Binder substitutions against a Neoptera ubiquitin-like protease domain

This site asks a binder to cover hydrophobic side chains while satisfying the acidic, basic and polar groups scattered among them, on a surface made mostly of loops. The target is a ubiquitin-like protease family profile domain-containing protein from Neoptera, possibly just one domain of it, and the binder is a 78-residue helical minibinder. All structures and binding outcomes here are computed, and none has been tested by experiment.

Target sequence: MNELPQRPLTETDLLKYVKKWNIRGFRGIFSRDTLPKVIHKNEKGIINLDDSSGQGTHWVAYSKRNKLVKYFDSYGDLRPPIEVEMYLSSNRGVIQYNYKRYQHMNSVNCGHLCLLFLKGEIE

Starting binder: SSAEEAARHNRSYDLNILLPQYVGRGTGEEIDRFLASLSRSDLELFAEAFEKQRGKVEPEFQERYDDVYRRFLRRKNQ

The predicted pose of the binder on its target:
């Protein structure tokens, strides 16, 4: 928490902390067009949902255990792009979306919140 | 078509992410430039994004939200 950079996180930052915090079951960081075909039975990951507008990168995270896929978007209560939904449900999974809004409109901490979600500190 | 439906859904997602970013960090000039770039179908989707946020905006951002919304309405009515 206190050790995370006070700036938007890069992919390199995210991988560093996934490794440092020993987040088990982590498969990788994907973009909308680099998702694998089928999600594993137990898998965690981070997805870059940047729309290329130049306003910044938006990171989301997921944690699958058996048939339950917890999906985390720090803005909350949003269905992700279709290709993401198809991937997350590709192995008999049922997606549970987060309801709570965690990201302040003035903040750039979506990557930070993804790491906290994967660590199990927020839902 | 199914492809058109997927594209519309994905565009709606993008606009739902951009709205809080502009409210939180956008300058008036950046907001107006962005709004000018939106197609008529995009404007319809962005209207839905504003509606989704109605009543849910943090008090400290309400004034900025209202400003962005007023700019949106001016663009939509052009």
């Amino acid at each position: 928490m206190n050790e995370l950079p006070q700036r938007p996180l890069t992919e390199t930052d995210l991988l560093k902390y996934v490794k440092k915090w020993n987040i088990r079951g982590f498969r990788g960081i994907f973009s909308r067009d680099t998702l694998p075909k089928v999600i594993h039975k137990n898998e965690k990951g981070i997805i870059n949902l940047d729309d290329s507008s130049g306003q910044g990168t938006h990171w989301v995270a997921y944690s699958k255990r058996n048939k339950l896929v917890k999906y985390f978007d720090s803005y909350g209560d949003l269905r992700p792009p279709i290709e993401v939904e198809m991937y997350l449900s590709s192995n008999r999974g049922v997606i549970q979306y987060n309801y709570k809004r965690y990201q302040h409109m003035n903040s750039v901490n979506c990557g930070h919140l993804c790491l906290l979600f994967l660590k199990g500190e927020i839902e | 078509s199914s492809a058109e439906e997927a594209a519309r859904h994905n565009r709606s997602y993008d606009l739902n992410i951009l709205l809080p970013q502009y409210v939180g960090r956008g300058t008036g000039e950046e907001i107006d430039r962005f709004l000018a770039s939106l197609s008529r179908s995009d404007l319809e989707l962005f209207a839905e994004a504003f509606e989704k946020q109605r009543g849910k905006v943090e008090p400290e951002f309400q004034e900025r939200y209202d400003d962005v919304y007023r700019r949106f309405l001016r663009r939509k009515n052009q």

At the start, the binder's first helix makes most of the contact. Its A6, H9, N10 and Y13 lie along the target's L78 to E83, D14 pairs with target R32, and I17 rests against target H58 and Y75. Farther along the binder, K52 and E58 form salt bridges with target D77 and R101.

The first variant combines P20N and K56R, which together may render the binder more potent than the starting design. Binder P20, in the first helix, lies against target Y75 and M105. Asparagine keeps the Y75 contact, adds a hydrogen bond to target R101 and restores the backbone NH that proline lacks. In a binder loop, K56 only grazes target D77, whereas arginine hydrogen-bonds to the backbone of target Y75 and Y99, despite the like charge of nearby R101. Either substitution could account for the gain, and both are carried forward.

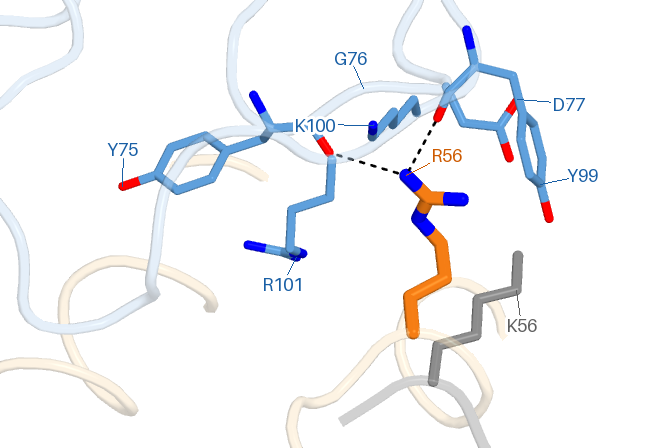
K56R near target Y75, D77, Y99 and R101, with the old side chain in gray, the new one in orange and target residues in blue. Here and below, any dashes link polar atoms that lie close in one sampled model; the text follows the consensus of the predictions, so the two can differ.

According to the prediction, F61L makes the binder worse at holding the target. F61, in the binder's fourth helix, sits against target M105 and N106. Leucine touches both and H104 as well, but binder E58 loses its hydrogen bond to H104. The flat ring may suit this loop better than a branched side chain, and F61 stays.

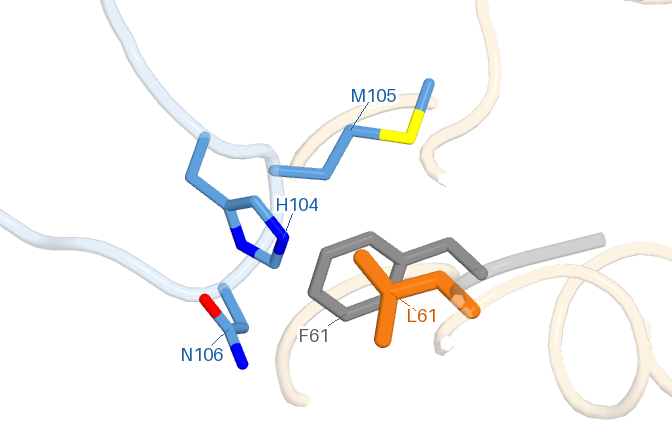
F61L beside target H104, M105 and N106.

Carrying Q53N, the binder is expected to attach more firmly. The shorter amide, in the third helix, gives up glutamine's hydrogen bond to target R101. Elsewhere, binder H9 gains a hydrogen bond to the backbone of target R79, and binder Y13 gains one to target Y71. The benefit may therefore come from a better seating of the first helix. N53 is kept.

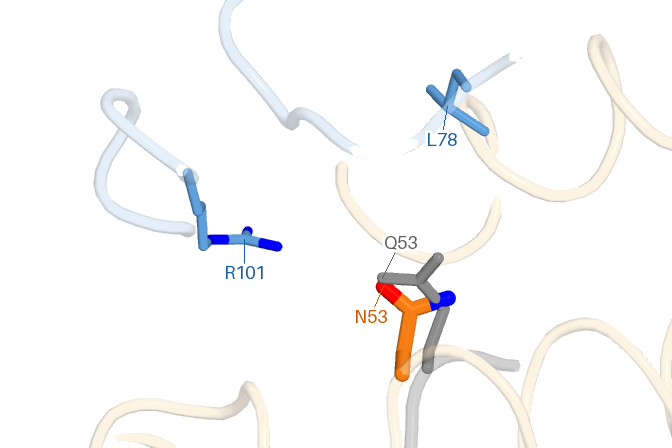
Q53N with target L78 and R101.

If G24E is made, the binder is predicted to bind much worse than the best design so far. G24, late in the first helix, lies just off target M105 and N106. Glutamate only brushes N106 and V108, the binder shifts on the target, and binder Y13 loses its hydrogen bonds to target Y71 and D73. There may be too little room here for a side chain.

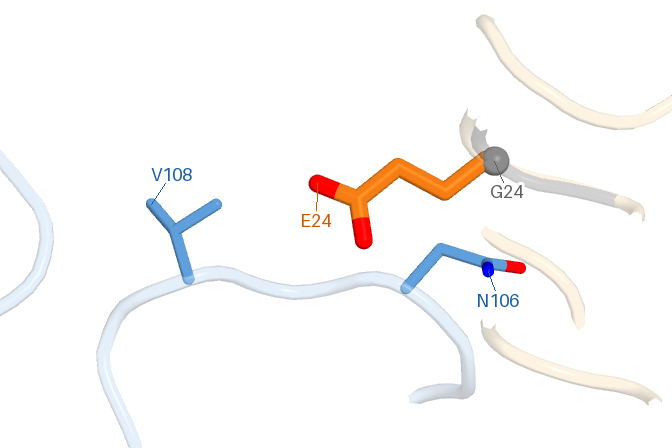
G24E near target N106 and V108, with the old binder laid onto the new pose.

The computed outcome of L18K is a large loss of binding. Binder L18 has only glancing contact with target D51, G54 and Q55, while lysine forms a salt bridge with D51 and a hydrogen bond to S53. However, binder Q21 no longer rests on target Q55, and the Y13 bond to Y71 disappears. Exposed charge pairs often yield little once the cost of shedding water is paid, which may apply here.

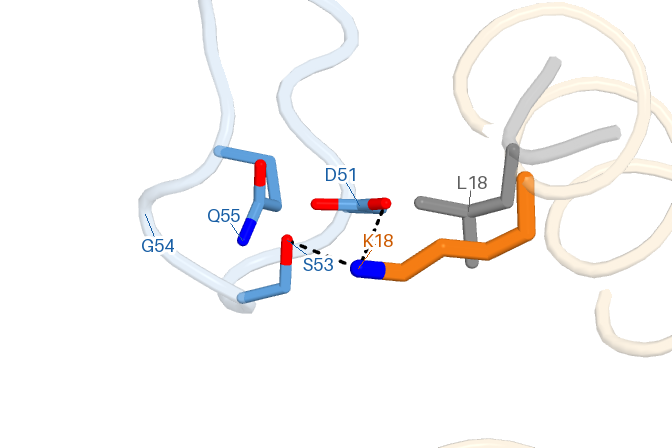
L18K beside target D51, S53, G54 and Q55.

With D14E, the modelled binder binds far more weakly than the best design so far. Both acids form a salt bridge with target R32, but the longer one also comes close to the negative charge of target D51. The first helix loses the H9 and Y13 bonds gained with Q53N. Aspartate's shorter reach seems to fit this spot better.

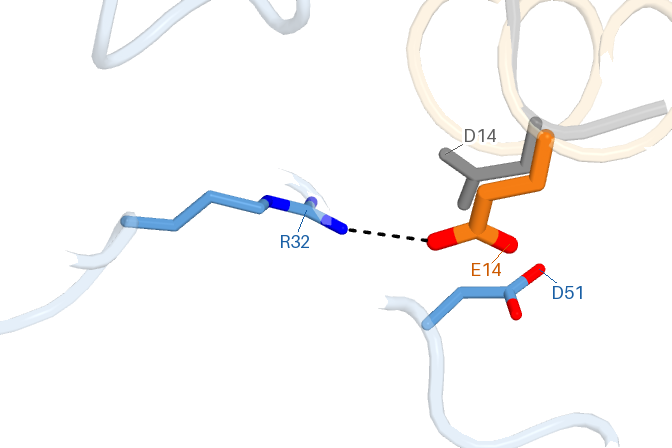
D14E with target R32 and D51.

Pairing L18K with R56K may render the binder far less potent. This time K18 barely reaches target D51, and K56 trades arginine's bonds to the backbone of target Y75 and Y99 for a salt bridge with D77. Since L18K alone already brings a large predicted loss, the cost of R56K cannot be read from this variant.

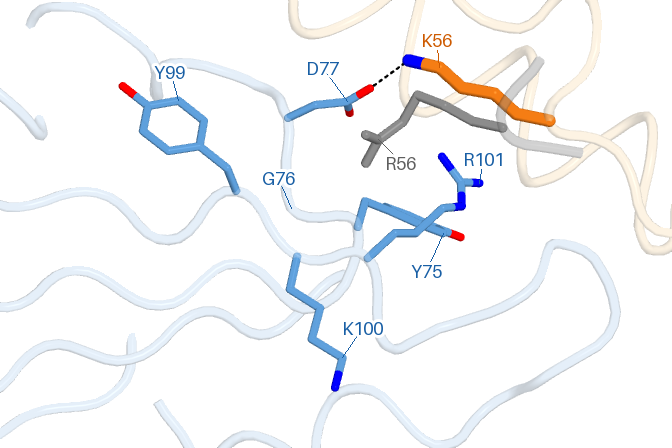
R56K with target Y75, D77, Y99 and R101.

According to the prediction, Q21D together with R56K leaves the binder much worse at holding the target. Binder Q21 lies against target Q55 and hydrogen-bonds to its backbone. Aspartate, shorter and with no side-chain hydrogen to donate, keeps neither contact. K56 again lacks arginine's backbone bonds, and now only skims D77. Either change could be responsible.

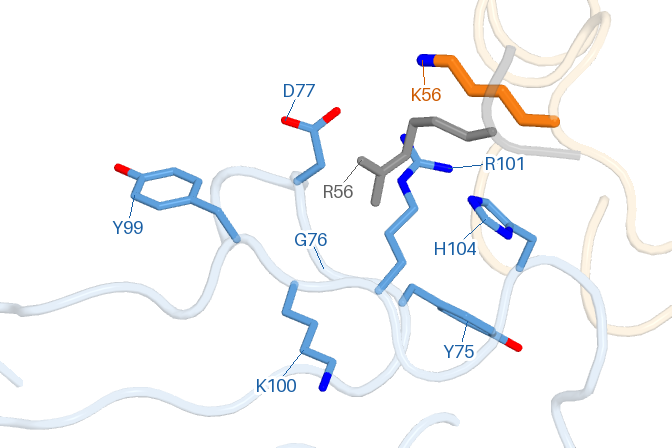
R56K near target Y75, D77, Y99, R101 and H104.

Carrying G24A, the binder is expected to attach far less firmly. The new methyl group meets target N106, while at the other end of the helix binder A6 leaves target I82 and the H9 and Y13 bonds to R79 and Y71 are lost. Alanine normally favors a helix more than glycine does, so the result suggests that even a small side chain disturbs the fit.

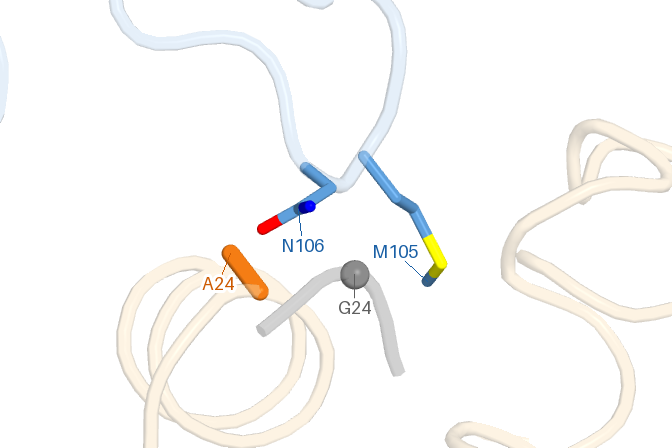
G24A beside target M105 and N106.

If R71K is made in the binder's fourth helix, binding is predicted to improve. Neither residue makes steady contact with the target, and the charge is unchanged. Binder R56 no longer sits close to the like charge of target R101, but the contacts offer no clear link to the substitution. K71 is carried forward.

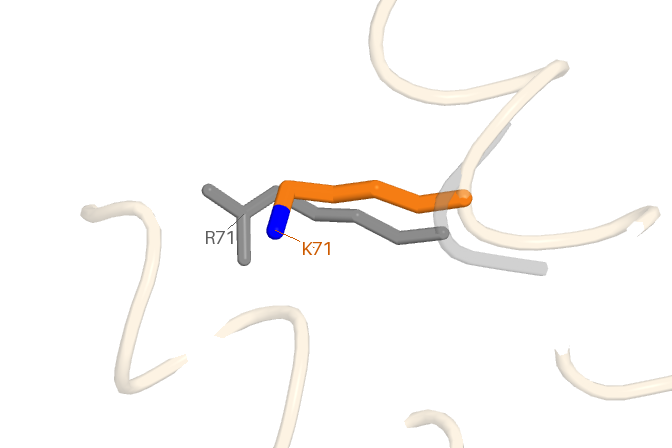
R71K, with no target residue close enough to be drawn.

The predicted outcome of R25M is a loss of binding. At the end of the first helix, R25 lies against target N106 and V108 and hydrogen-bonds to the backbone of Q55 and S107. Methionine preserves the packing but cannot donate those bonds, which suggests that arginine's polar tip matters.

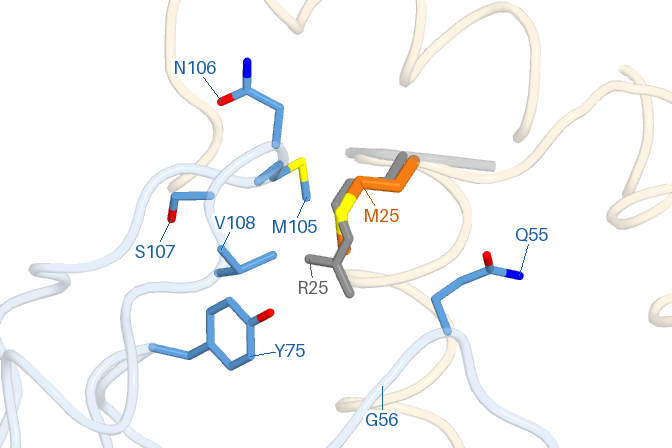
R25M among target Q55, N106, S107 and V108.

With R56Q, the binder is computed to bind far more weakly than the best design so far. Glutamine makes only slight contact with target Y75 and R101, and the backbone bonds to Y75 and Y99 vanish. A new salt bridge between binder R11 and target D51 does not compensate. This single substitution supports a role for arginine's long reach and multiple hydrogen-bond donors.

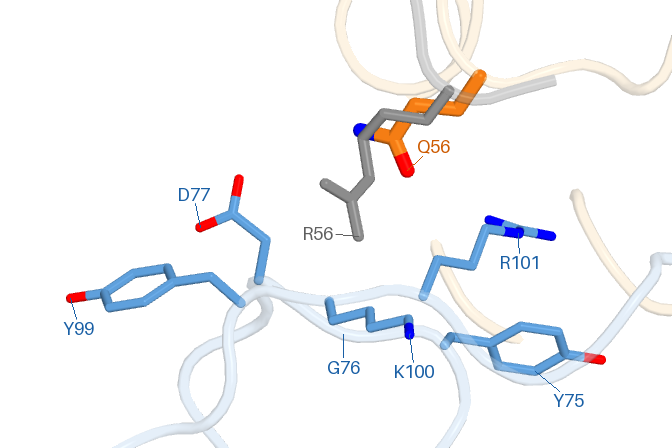
R56Q near target Y75, Y99 and R101.

N10E may render the binder far less potent. Binder N10 nestles against target P81 and I82, hydrogen-bonding to the I82 backbone and to E83. The variant cannot be placed on the target with confidence, so its contacts are unknown. A plausible cause is that an amide donor becomes a negative charge beside E83.

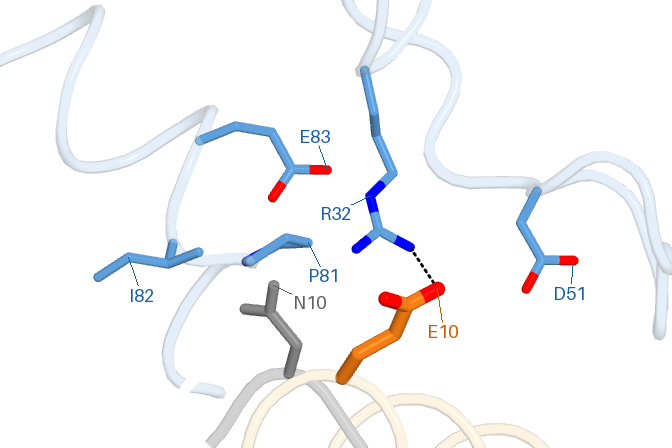
N10E with target R32, D51, P81, I82 and E83.

According to the prediction, E30N makes the binder much worse at holding the target. From the second helix, E30 hydrogen-bonds to target Q55, which asparagine scarcely reaches. Binder H9 and Y13 also lose contacts. The glutamate may help steady the Q55 loop, which the first helix also touches.

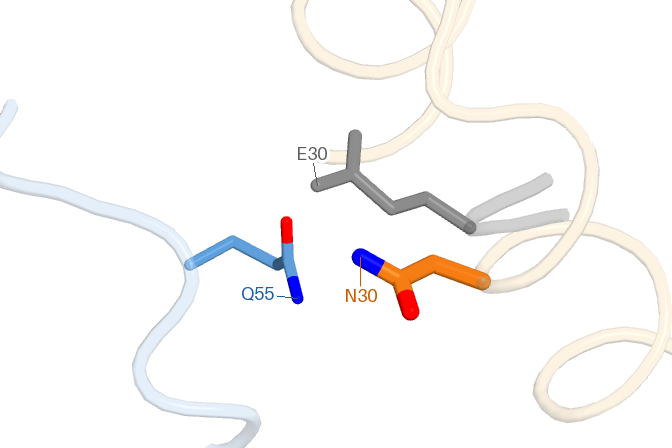
E30N beside target Q55.

Carrying E60S, the binder is expected to attach less firmly. Neither side chain at this fourth-helix position has lasting contact with the target, so there is no direct explanation. The H9 and Y13 bonds to target R79 and Y71 drop out again, but they do so after such varied substitutions that they may be a symptom more than a cause.

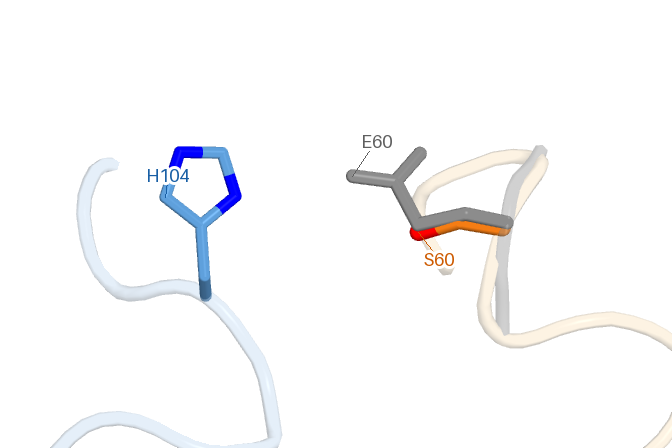
E60S with target H104.

If G24S is made, the binder is predicted to bind much worse. Serine presses against target M105 and N106, which glycine only approaches, and binder Y13 loses its bonds to target Y71 and D73. Acidic, nonpolar and small polar replacements thus fare alike, pointing to a need for glycine's small size or backbone freedom.

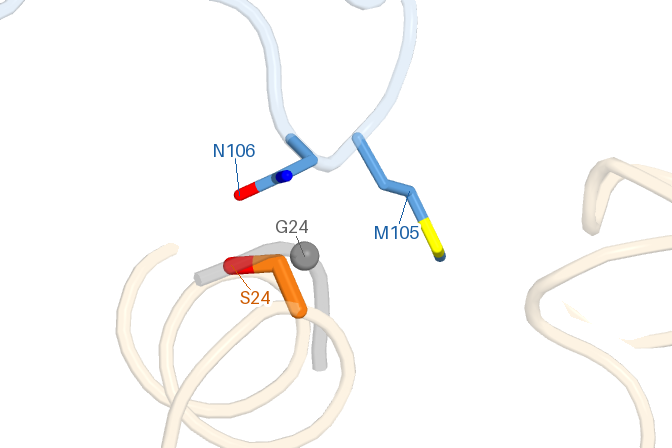
G24S beside target M105 and N106.

The computed outcome of N20P with Q62V is a large loss of binding. Proline retains the contacts with target Y75 and M105 but forfeits the hydrogen bond to R101, and binder A6 and N10 lose packing against target I82. Binder position 62 has no steady target contact with either residue. The result fits a preference for N20, though valine could also be unsettling the fourth helix.

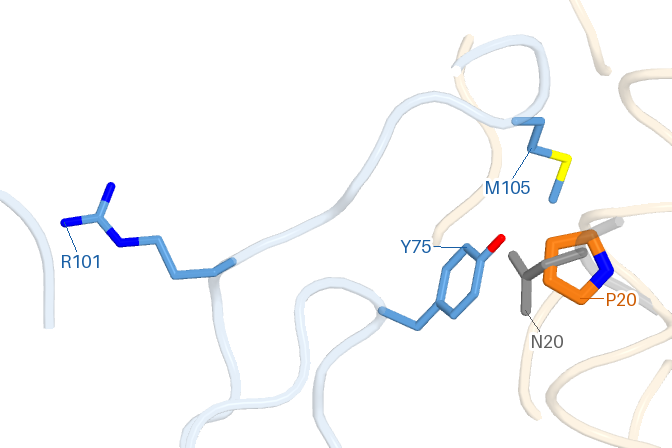
N20P with target Y75, R101 and M105.

The best design overall carries P20N, Q53N, K56R and R71K. It is predicted to bind far better than the starting design, with a confidently modelled interface.

Final binder: SSAEEAARHNRSYDLNILLNQYVGRGTGEEIDRFLASLSRSDLELFAEAFEKNRGRVEPEFQERYDDVYRKFLRRKNQ

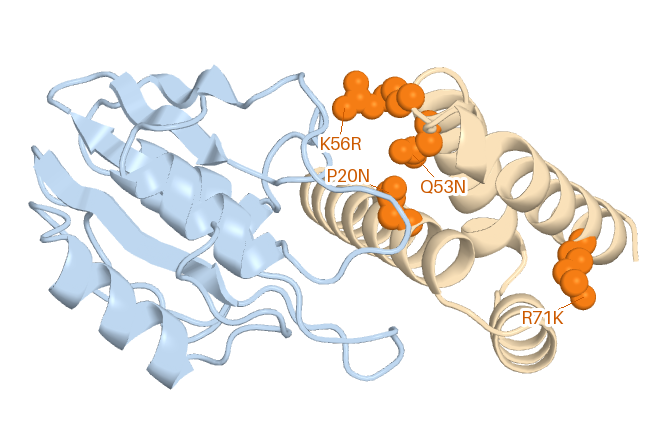
The final complex, with the target in pale blue, the binder in pale orange and side chains that differ from the start as orange spheres.

For this target, the predictions favor a closely seated first helix, with binder H9 and Y13 along the target's R79 to P81 and Y13 hydrogen-bonded to Y71 and D73. They favor an amide at binder position 10 beside target E83, a short acid at 14 facing R32, and glycine at 24 beside M105 and N106. Arginines at 25 and 56 supply long donors to the target backbone, glutamate at 30 reaches Q55, and an aromatic ring at 61 covers M105 and N106. Asparagine is preferred at 53, while N20 and Q21 have support only from paired substitutions. K71 and E60 are favored for reasons the contacts leave open. The changes to avoid are a side chain at 24, glutamate at 10 or 14, lysine at 18, and any substitution that trades hydrogen bonds to the target backbone for packing or an exposed salt bridge.